A minibinder against a phosphopantetheine-binding protein

The starting design was a 94-residue minibinder that laid its second and third helices against a phosphopantetheine-binding protein from Bacillaceae. Every structure and every verdict on binding here came from computation, not from experiment.

Target sequence: MDILEFIVKYLEKKHTIDHSVDLETLNYVESGYVDSLGIIQFVCELEDEFDIEFSEQELSSQSFQVVGQLKKLIETKIAEKKKV

Starting design: SKKHLSKKEKRRNRRRIREIVKKGFDEFKRLLEANGIEVSEDELEDFAEDFEEFLLDRFGDDFDDEKIERMVRMFIVLALNILITKKKRRKKLQ

Structure prediction before any mutation:
């Protein structure tokens, strides 16, 4: 499944995302789309779907909470895994 | 196919998860206090119980302590970051 499509589908489980929202800059935590337990579930789903593992540094970054930056991080981690 | 666990195995798994989660939530509580974030003891206990159930549902048939410990560390990092972010946003809007 496409990375952005997966993220949006997950976030829309409880809330409809307004069509006018710029997904690339959306902070899905500040907007209230996930809570503390919800985000760990989300991260587990991402790791399972894309067969990647996030570091604690990546998880603690403010950029992890922004949809476009999270997508880019996932792309990078997938590429790094293939080079091994 | 899903492996069936005996009653004894399920109790053992729940006990192992509870112990690991309790240790992690003791640390989480200290980190919340250090950041000036108030959460009641009852709310933390409810959170810990919900997280235990999440871990059992996700890993109940196939886990080791290392997997559970990673999940707890991940939760602490993510949850603390969310709560700090929300605290900063409320103060800014005031």
């Amino acid at each position: 499944m496409d990375i952005l499509e997966f993220i949006v589908k997950y976030l829309e489980k409880k809330h409809t995302i307004d069509h006018s929202v710029d997904l690339e800059t959306l902070n899905y935590v500040e907007s209230g789309y996930v809570d503390s337990l919800g985000i760990i579930q989300f991260v587990c789903e991402l790791e399972d779907e894309f067969d990647i593992e996030f570091s604690e540094q990546e998880l603690s970054s403010q950029s992890f909470q922004v949809v476009g930056q999270l997508k880019k991080l996932i792309e990078t981690k997938i590429a790094e895994k293939k080079k091994v | 196919s899903k492996k069936h666990l005996s009653k004894k195995e399920k109790r053992r798994n729940r006990r192992r998860i509870r112990e690991i989660v309790k240790k992690g939530f003791d640390e989480f509580k200290r980190l919340l206090e250090a950041n000036g974030i108030e959460v009641s003891e009852d709310e933390l206990e409810d959170f810990a119980e919900d997280f235990e159930e999440f871990l059992l549902d996700r890993f109940g048939d196939d886990f080791d302590d290392e997997k559970i410990e990673r999940m707890v560390r991940m939760f602490i990092v993510l949850a603390l970051n969310i709560l700090i972010t929300k605290k900063k946003r409320r103060k800014k809007l005031q």

In the middle of the interface, binder Phe51, Phe54, Met74 and Leu78 covered a hydrophobic patch around target Ile40. To one side, binder Arg58, Arg70 and Arg73 met acidic residues, and to the other, binder Ile82 and Thr85 reached target Val29 and Glu30. Each mutant was compared with the template, the best design up to that point.

The first mutation was R58K, at an arginine that lay against target Cys44 and formed a salt bridge with Asp48. The mutant scored level with the template and was not kept. Lysine made the same contacts, suggesting that either long, positive side chain could serve here.

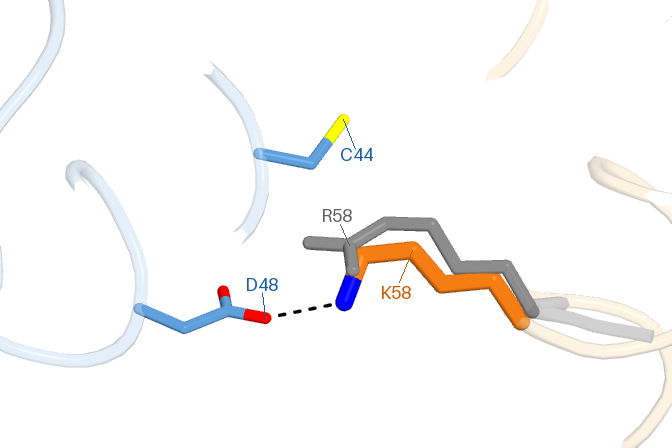
R58K beside target Cys44 and Asp48, with the old side chain gray, the new one orange and target residues blue. The close-ups each come from a single predicted structure, whose polar contacts are dashed; only those that persist from model to model count as bonds in the text.

Next came D50E with L78Q. Binder Asp50 only grazed target Leu37, whereas Leu78 nestled among target Ile39, Ile40, Val43, Leu59 and Phe64. The pair scored below the template. Glu50 rested on target Leu37, while Gln78 hydrogen-bonded to the target's Leu59 backbone but stayed packed only against Ile39. A polar amide probably suited this oily pocket poorly, though neither mutation was tested alone.

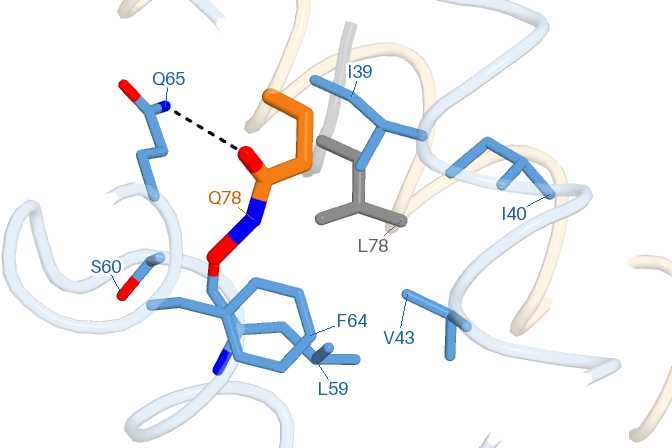
L78Q among target Ile39, Ile40, Val43, Leu59 and Phe64.

T85V replaced a threonine that touched target Glu30 and hydrogen-bonded to Gln62. Predicted binding was essentially unchanged, and the template stayed. Valine, similar in shape but without the hydroxyl, kept the Glu30 contact, so the hydrogen bond appeared dispensable.

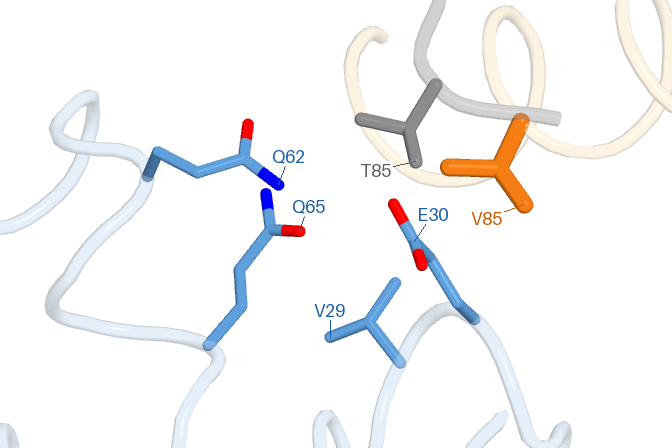
T85V near target Val29, Glu30, Gln62 and Gln65.

R70H was then combined with A79Y. Binder Arg70 formed salt bridges with target Glu47 and Glu53 and a hydrogen bond to the backbone of the target's Phe54, while Ala79 brushed target Ser36. The combination was predicted to impair binding. Tyr79 settled against Ser36, but His70 hardly reached Glu53. Shorter and mostly uncharged, histidine was probably a poor substitute in that network.

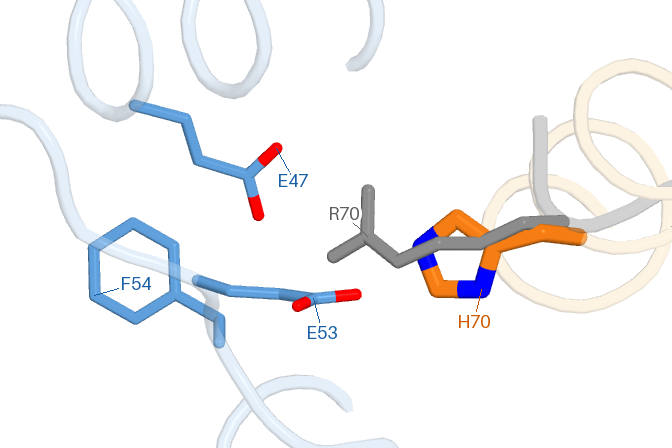
R70H with target Glu47, Glu53 and Phe54.

R58A and M71G changed binder residues that both leaned on target Cys44, the arginine also pairing with Asp48. This mutant scored far below the template. It could not be placed reliably on the target, so its contacts were unknown. Removing both side chains presumably stripped away packing and charge pairing, and glycine may also have loosened the third helix.

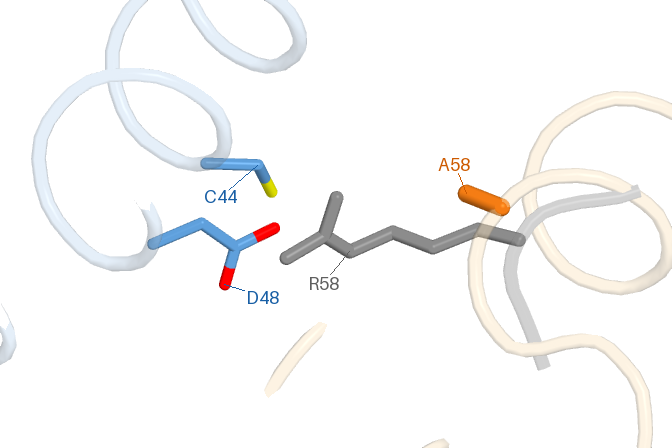
R58A, overlaid on the template's pose, near target Cys44 and Asp48.

In the F54V and L83D mutant, the original phenylalanine had covered target Ile40, Gln41 and Cys44, and the leucine had skimmed Ser36. The result fell below the template. Binder Val54 touched target Leu37 and Gln41 but missed Ile40 and Cys44, and Asp83 found no lasting partner. The smaller side chain may have left the patch underfilled, although the added charge could also have mattered.

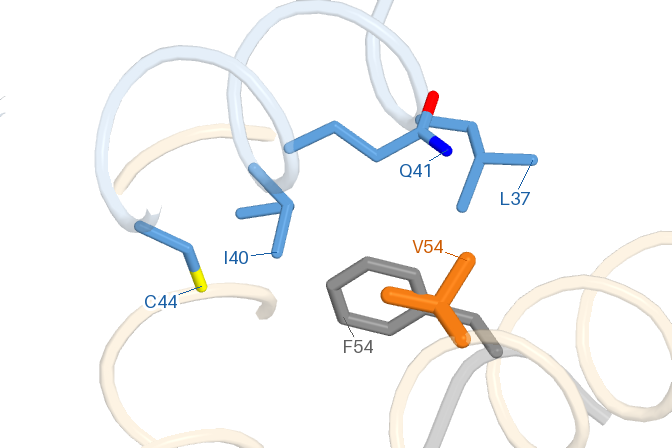
F54V against target Leu37, Ile40, Gln41 and Cys44.

F54Y and L78F altered the same phenylalanine and the pocket leucine, both in contact with target Ile40. Together they were predicted to impair binding. Binder Tyr54 met target Leu37 and Gln41, and Phe78 kept most of the pocket, but neither retained Ile40. Binder Ile82 and Thr85 also lost packing, which hinted that the extra bulk shifted the helices.

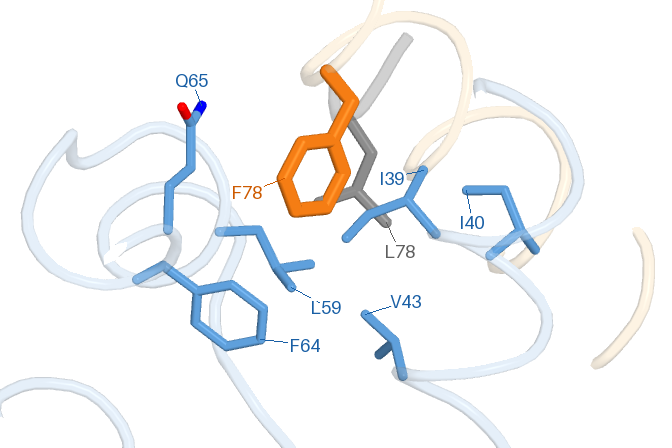
L78F among target Ile39, Ile40, Val43, Leu59 and Phe64.

M71I was paired with T85V, replacing the methionine on target Cys44 and the threonine by target Glu30 and Gln62. The mutant scored on a par with the template and was set aside. Binder Ile71 touched both Ile40 and Cys44, Val85 lay against Gln62, and Arg58 gained a salt bridge to target Glu45. Both positions seemed to tolerate a branched hydrophobic residue, with no net benefit from the new contacts.

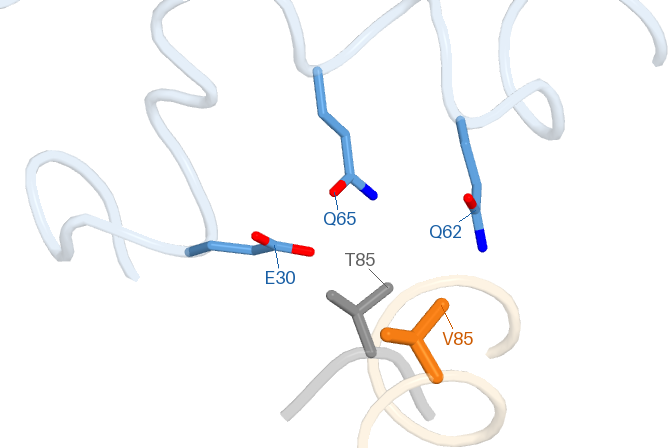
T85V beside target Glu30, Gln62 and Gln65.

Then came F51N with L78K. Binder Phe51 had rested on target Ile40, and Leu78 had filled the pocket beside it. These mutations were predicted to impair binding severely, and no dependable arrangement of the complex emerged. Burying an amide and a charge against hydrophobic surface costs both their contact with water, which was a plausible cause.

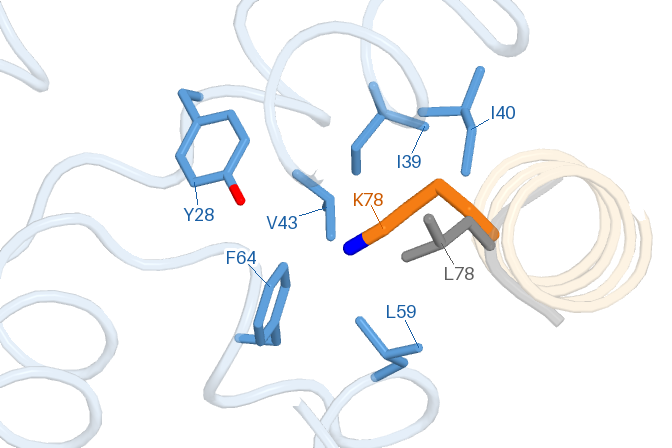
L78K, overlaid on the template's pose, near target Ile39, Ile40, Val43 and Leu59.

F54Y and R70H were now tried together, changing the ring over target Ile40, Gln41 and Cys44 and the arginine between target Glu47 and Glu53. The mutant scored below the template. Binder Tyr54 made only glancing contact with Gln41 and Cys44, and His70 offered a hydrogen bond to Glu47 in place of the salt bridges. Either loss could have contributed.

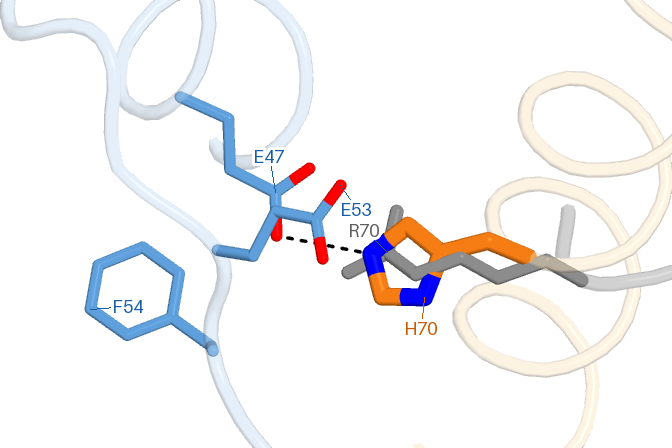
R70H near target Glu47, Glu53 and Phe54.

I82V took one carbon from a third-helix residue that touched target Val29 and Ile39. It scored above the template and became the new one. Binder Val82 kept those contacts and added target Asp35 and Ser36, although Arg70 lost its salt bridge to target Glu53. The smaller side chain perhaps let this part of the helix sit closer.

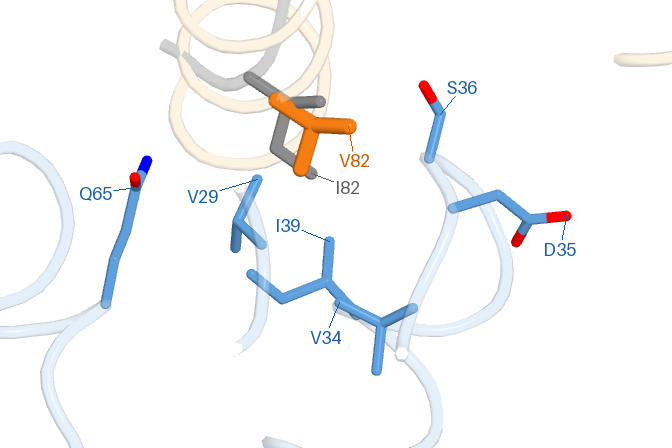
I82V among target Val29, Asp35, Ser36 and Ile39.

On that template, D50L and V77Q changed the aspartate at the fringe of target Leu37 and a valine lying on target Leu59 and Ser60. The prediction was for impaired binding. Binder Leu50 still scarcely met Leu37, Gln77 only brushed Glu56 and Ser60, and Met71 and Met74 came away from target Ile40. Losing the hydrophobic contact with Leu59 was one likely contributor.

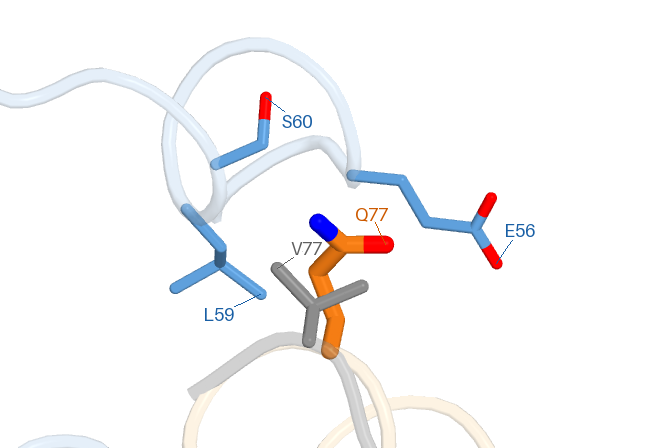
V77Q with target Glu56, Leu59 and Ser60.

K88R exchanged a lysine that had no consistent contact with the target. The mutant scored about even with the template and was not carried forward. Binder Arg88 just reached target Gln62, apparently too peripheral a touch to matter.

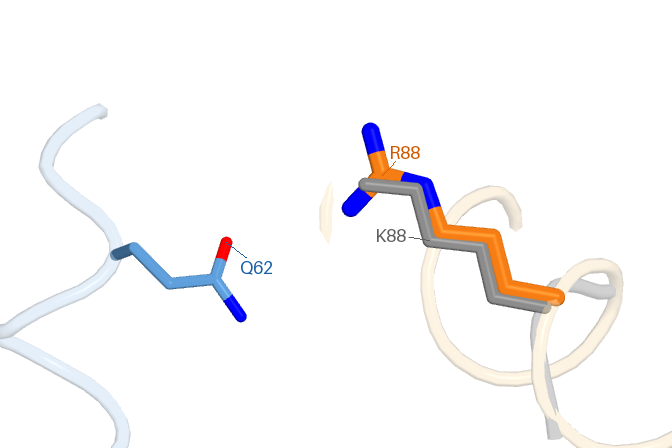
K88R near target Gln62.

F75M was next combined with T85V. In this template, binder Phe75 sat on target Ile40, while Thr85 touched target Val29 and Glu30 and hydrogen-bonded to Gln65. The pair was predicted to improve binding, and both mutations joined the template. Met75 and Val85 kept the packing, without the hydrogen bond, and binder Arg70 regained its salt bridge to target Glu53. However, binder Met71 and Met74 lost Ile40, and Val82 lost Val29, so the contacts gave no clear explanation. Flexible methionine may have fitted better, but T85V had been tested alone only on the earlier template, leaving the credit unresolved.

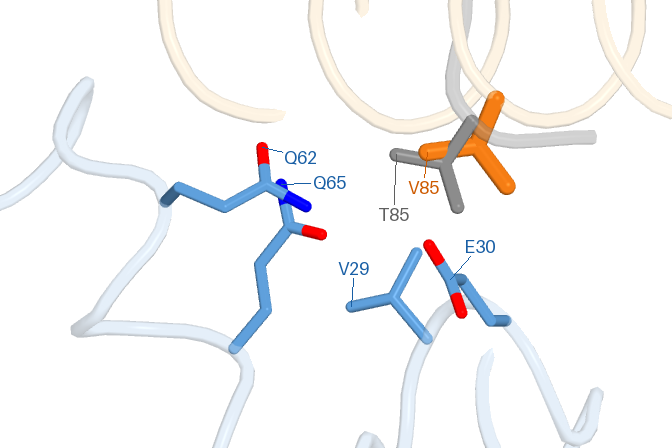
T85V with target Val29, Glu30, Gln62 and Gln65.

F47M and R70W replaced the phenylalanine on target Ser36 and Leu37 and the arginine bridging target Glu47 and Glu53. The mutant landed far below the template. Binder Met47 merely grazed Ser36, and Trp70 held no stable contact. Tryptophan could not supply the charge, and weakening separate parts of the interface at once probably explained the size of the drop.

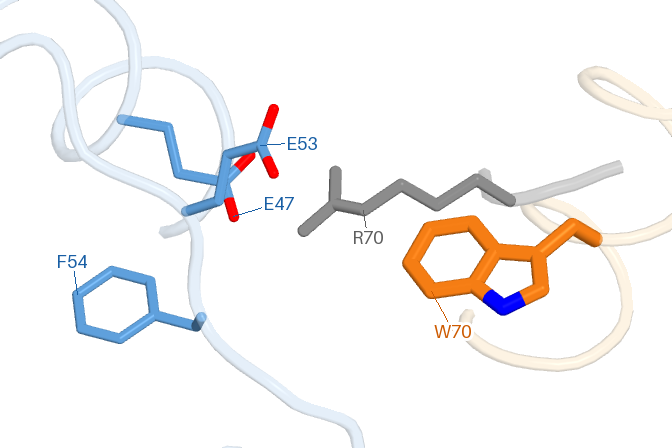
R70W beside target Glu47, Glu53 and Phe54.

R73A and V77I changed an arginine salt-bridged to target Glu56 and the valine on target Leu59 and Ser60. Predicted binding held steady, and the template was retained. Binder Ala73 nearly lost touch with Glu56, while Ile77 reached it and kept the valine's contacts. Either that salt bridge mattered little or the added packing made up for it.

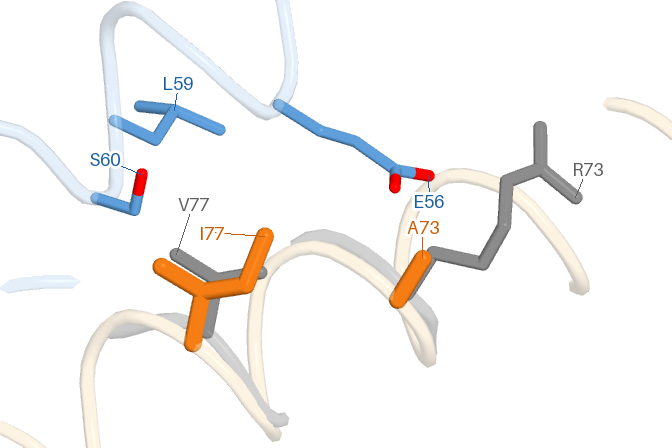
V77I and R73A near target Glu56, Leu59 and Ser60.

The best design overall therefore carried I82V, F75M and T85V. It scored far above the starting design, and its interface was predicted with confidence.

Final design: SKKHLSKKEKRRNRRRIREIVKKGFDEFKRLLEANGIEVSEDELEDFAEDFEEFLLDRFGDDFDDEKIERMVRMMIVLALNVLIVKKKRRKKLQ

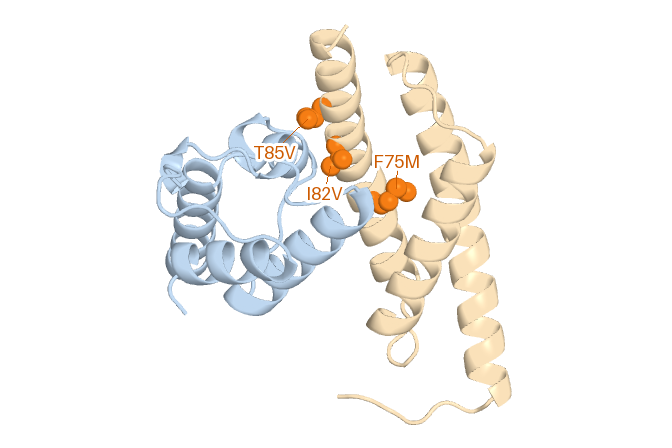
The final complex, with the target pale blue, the binder pale orange and side chains that differ from the start as orange spheres.

What, then, did this target want? The predictions favored a hydrophobic center, with binder Leu78 among target Ile39, Ile40, Val43 and Leu59, supported by Phe47, Phe51, Phe54, Met74 and Met75. They accepted methionine or isoleucine at binder position 71 and valine or isoleucine at 77, preferred valine to isoleucine at 82, and needed no hydroxyl at 85. Along the acidic edge, they favored binder Arg70 facing target Glu47 and Glu53, and arginine or lysine at 58 facing target Asp48.

The warnings all came from paired mutations, so they were less certain for any single position. The predictions favored keeping polar residues out of binder positions 51, 77 and 78, avoiding a larger ring at 54 or any ring at 70 or 78, and not cutting back the side chains at 54, 58 and 71.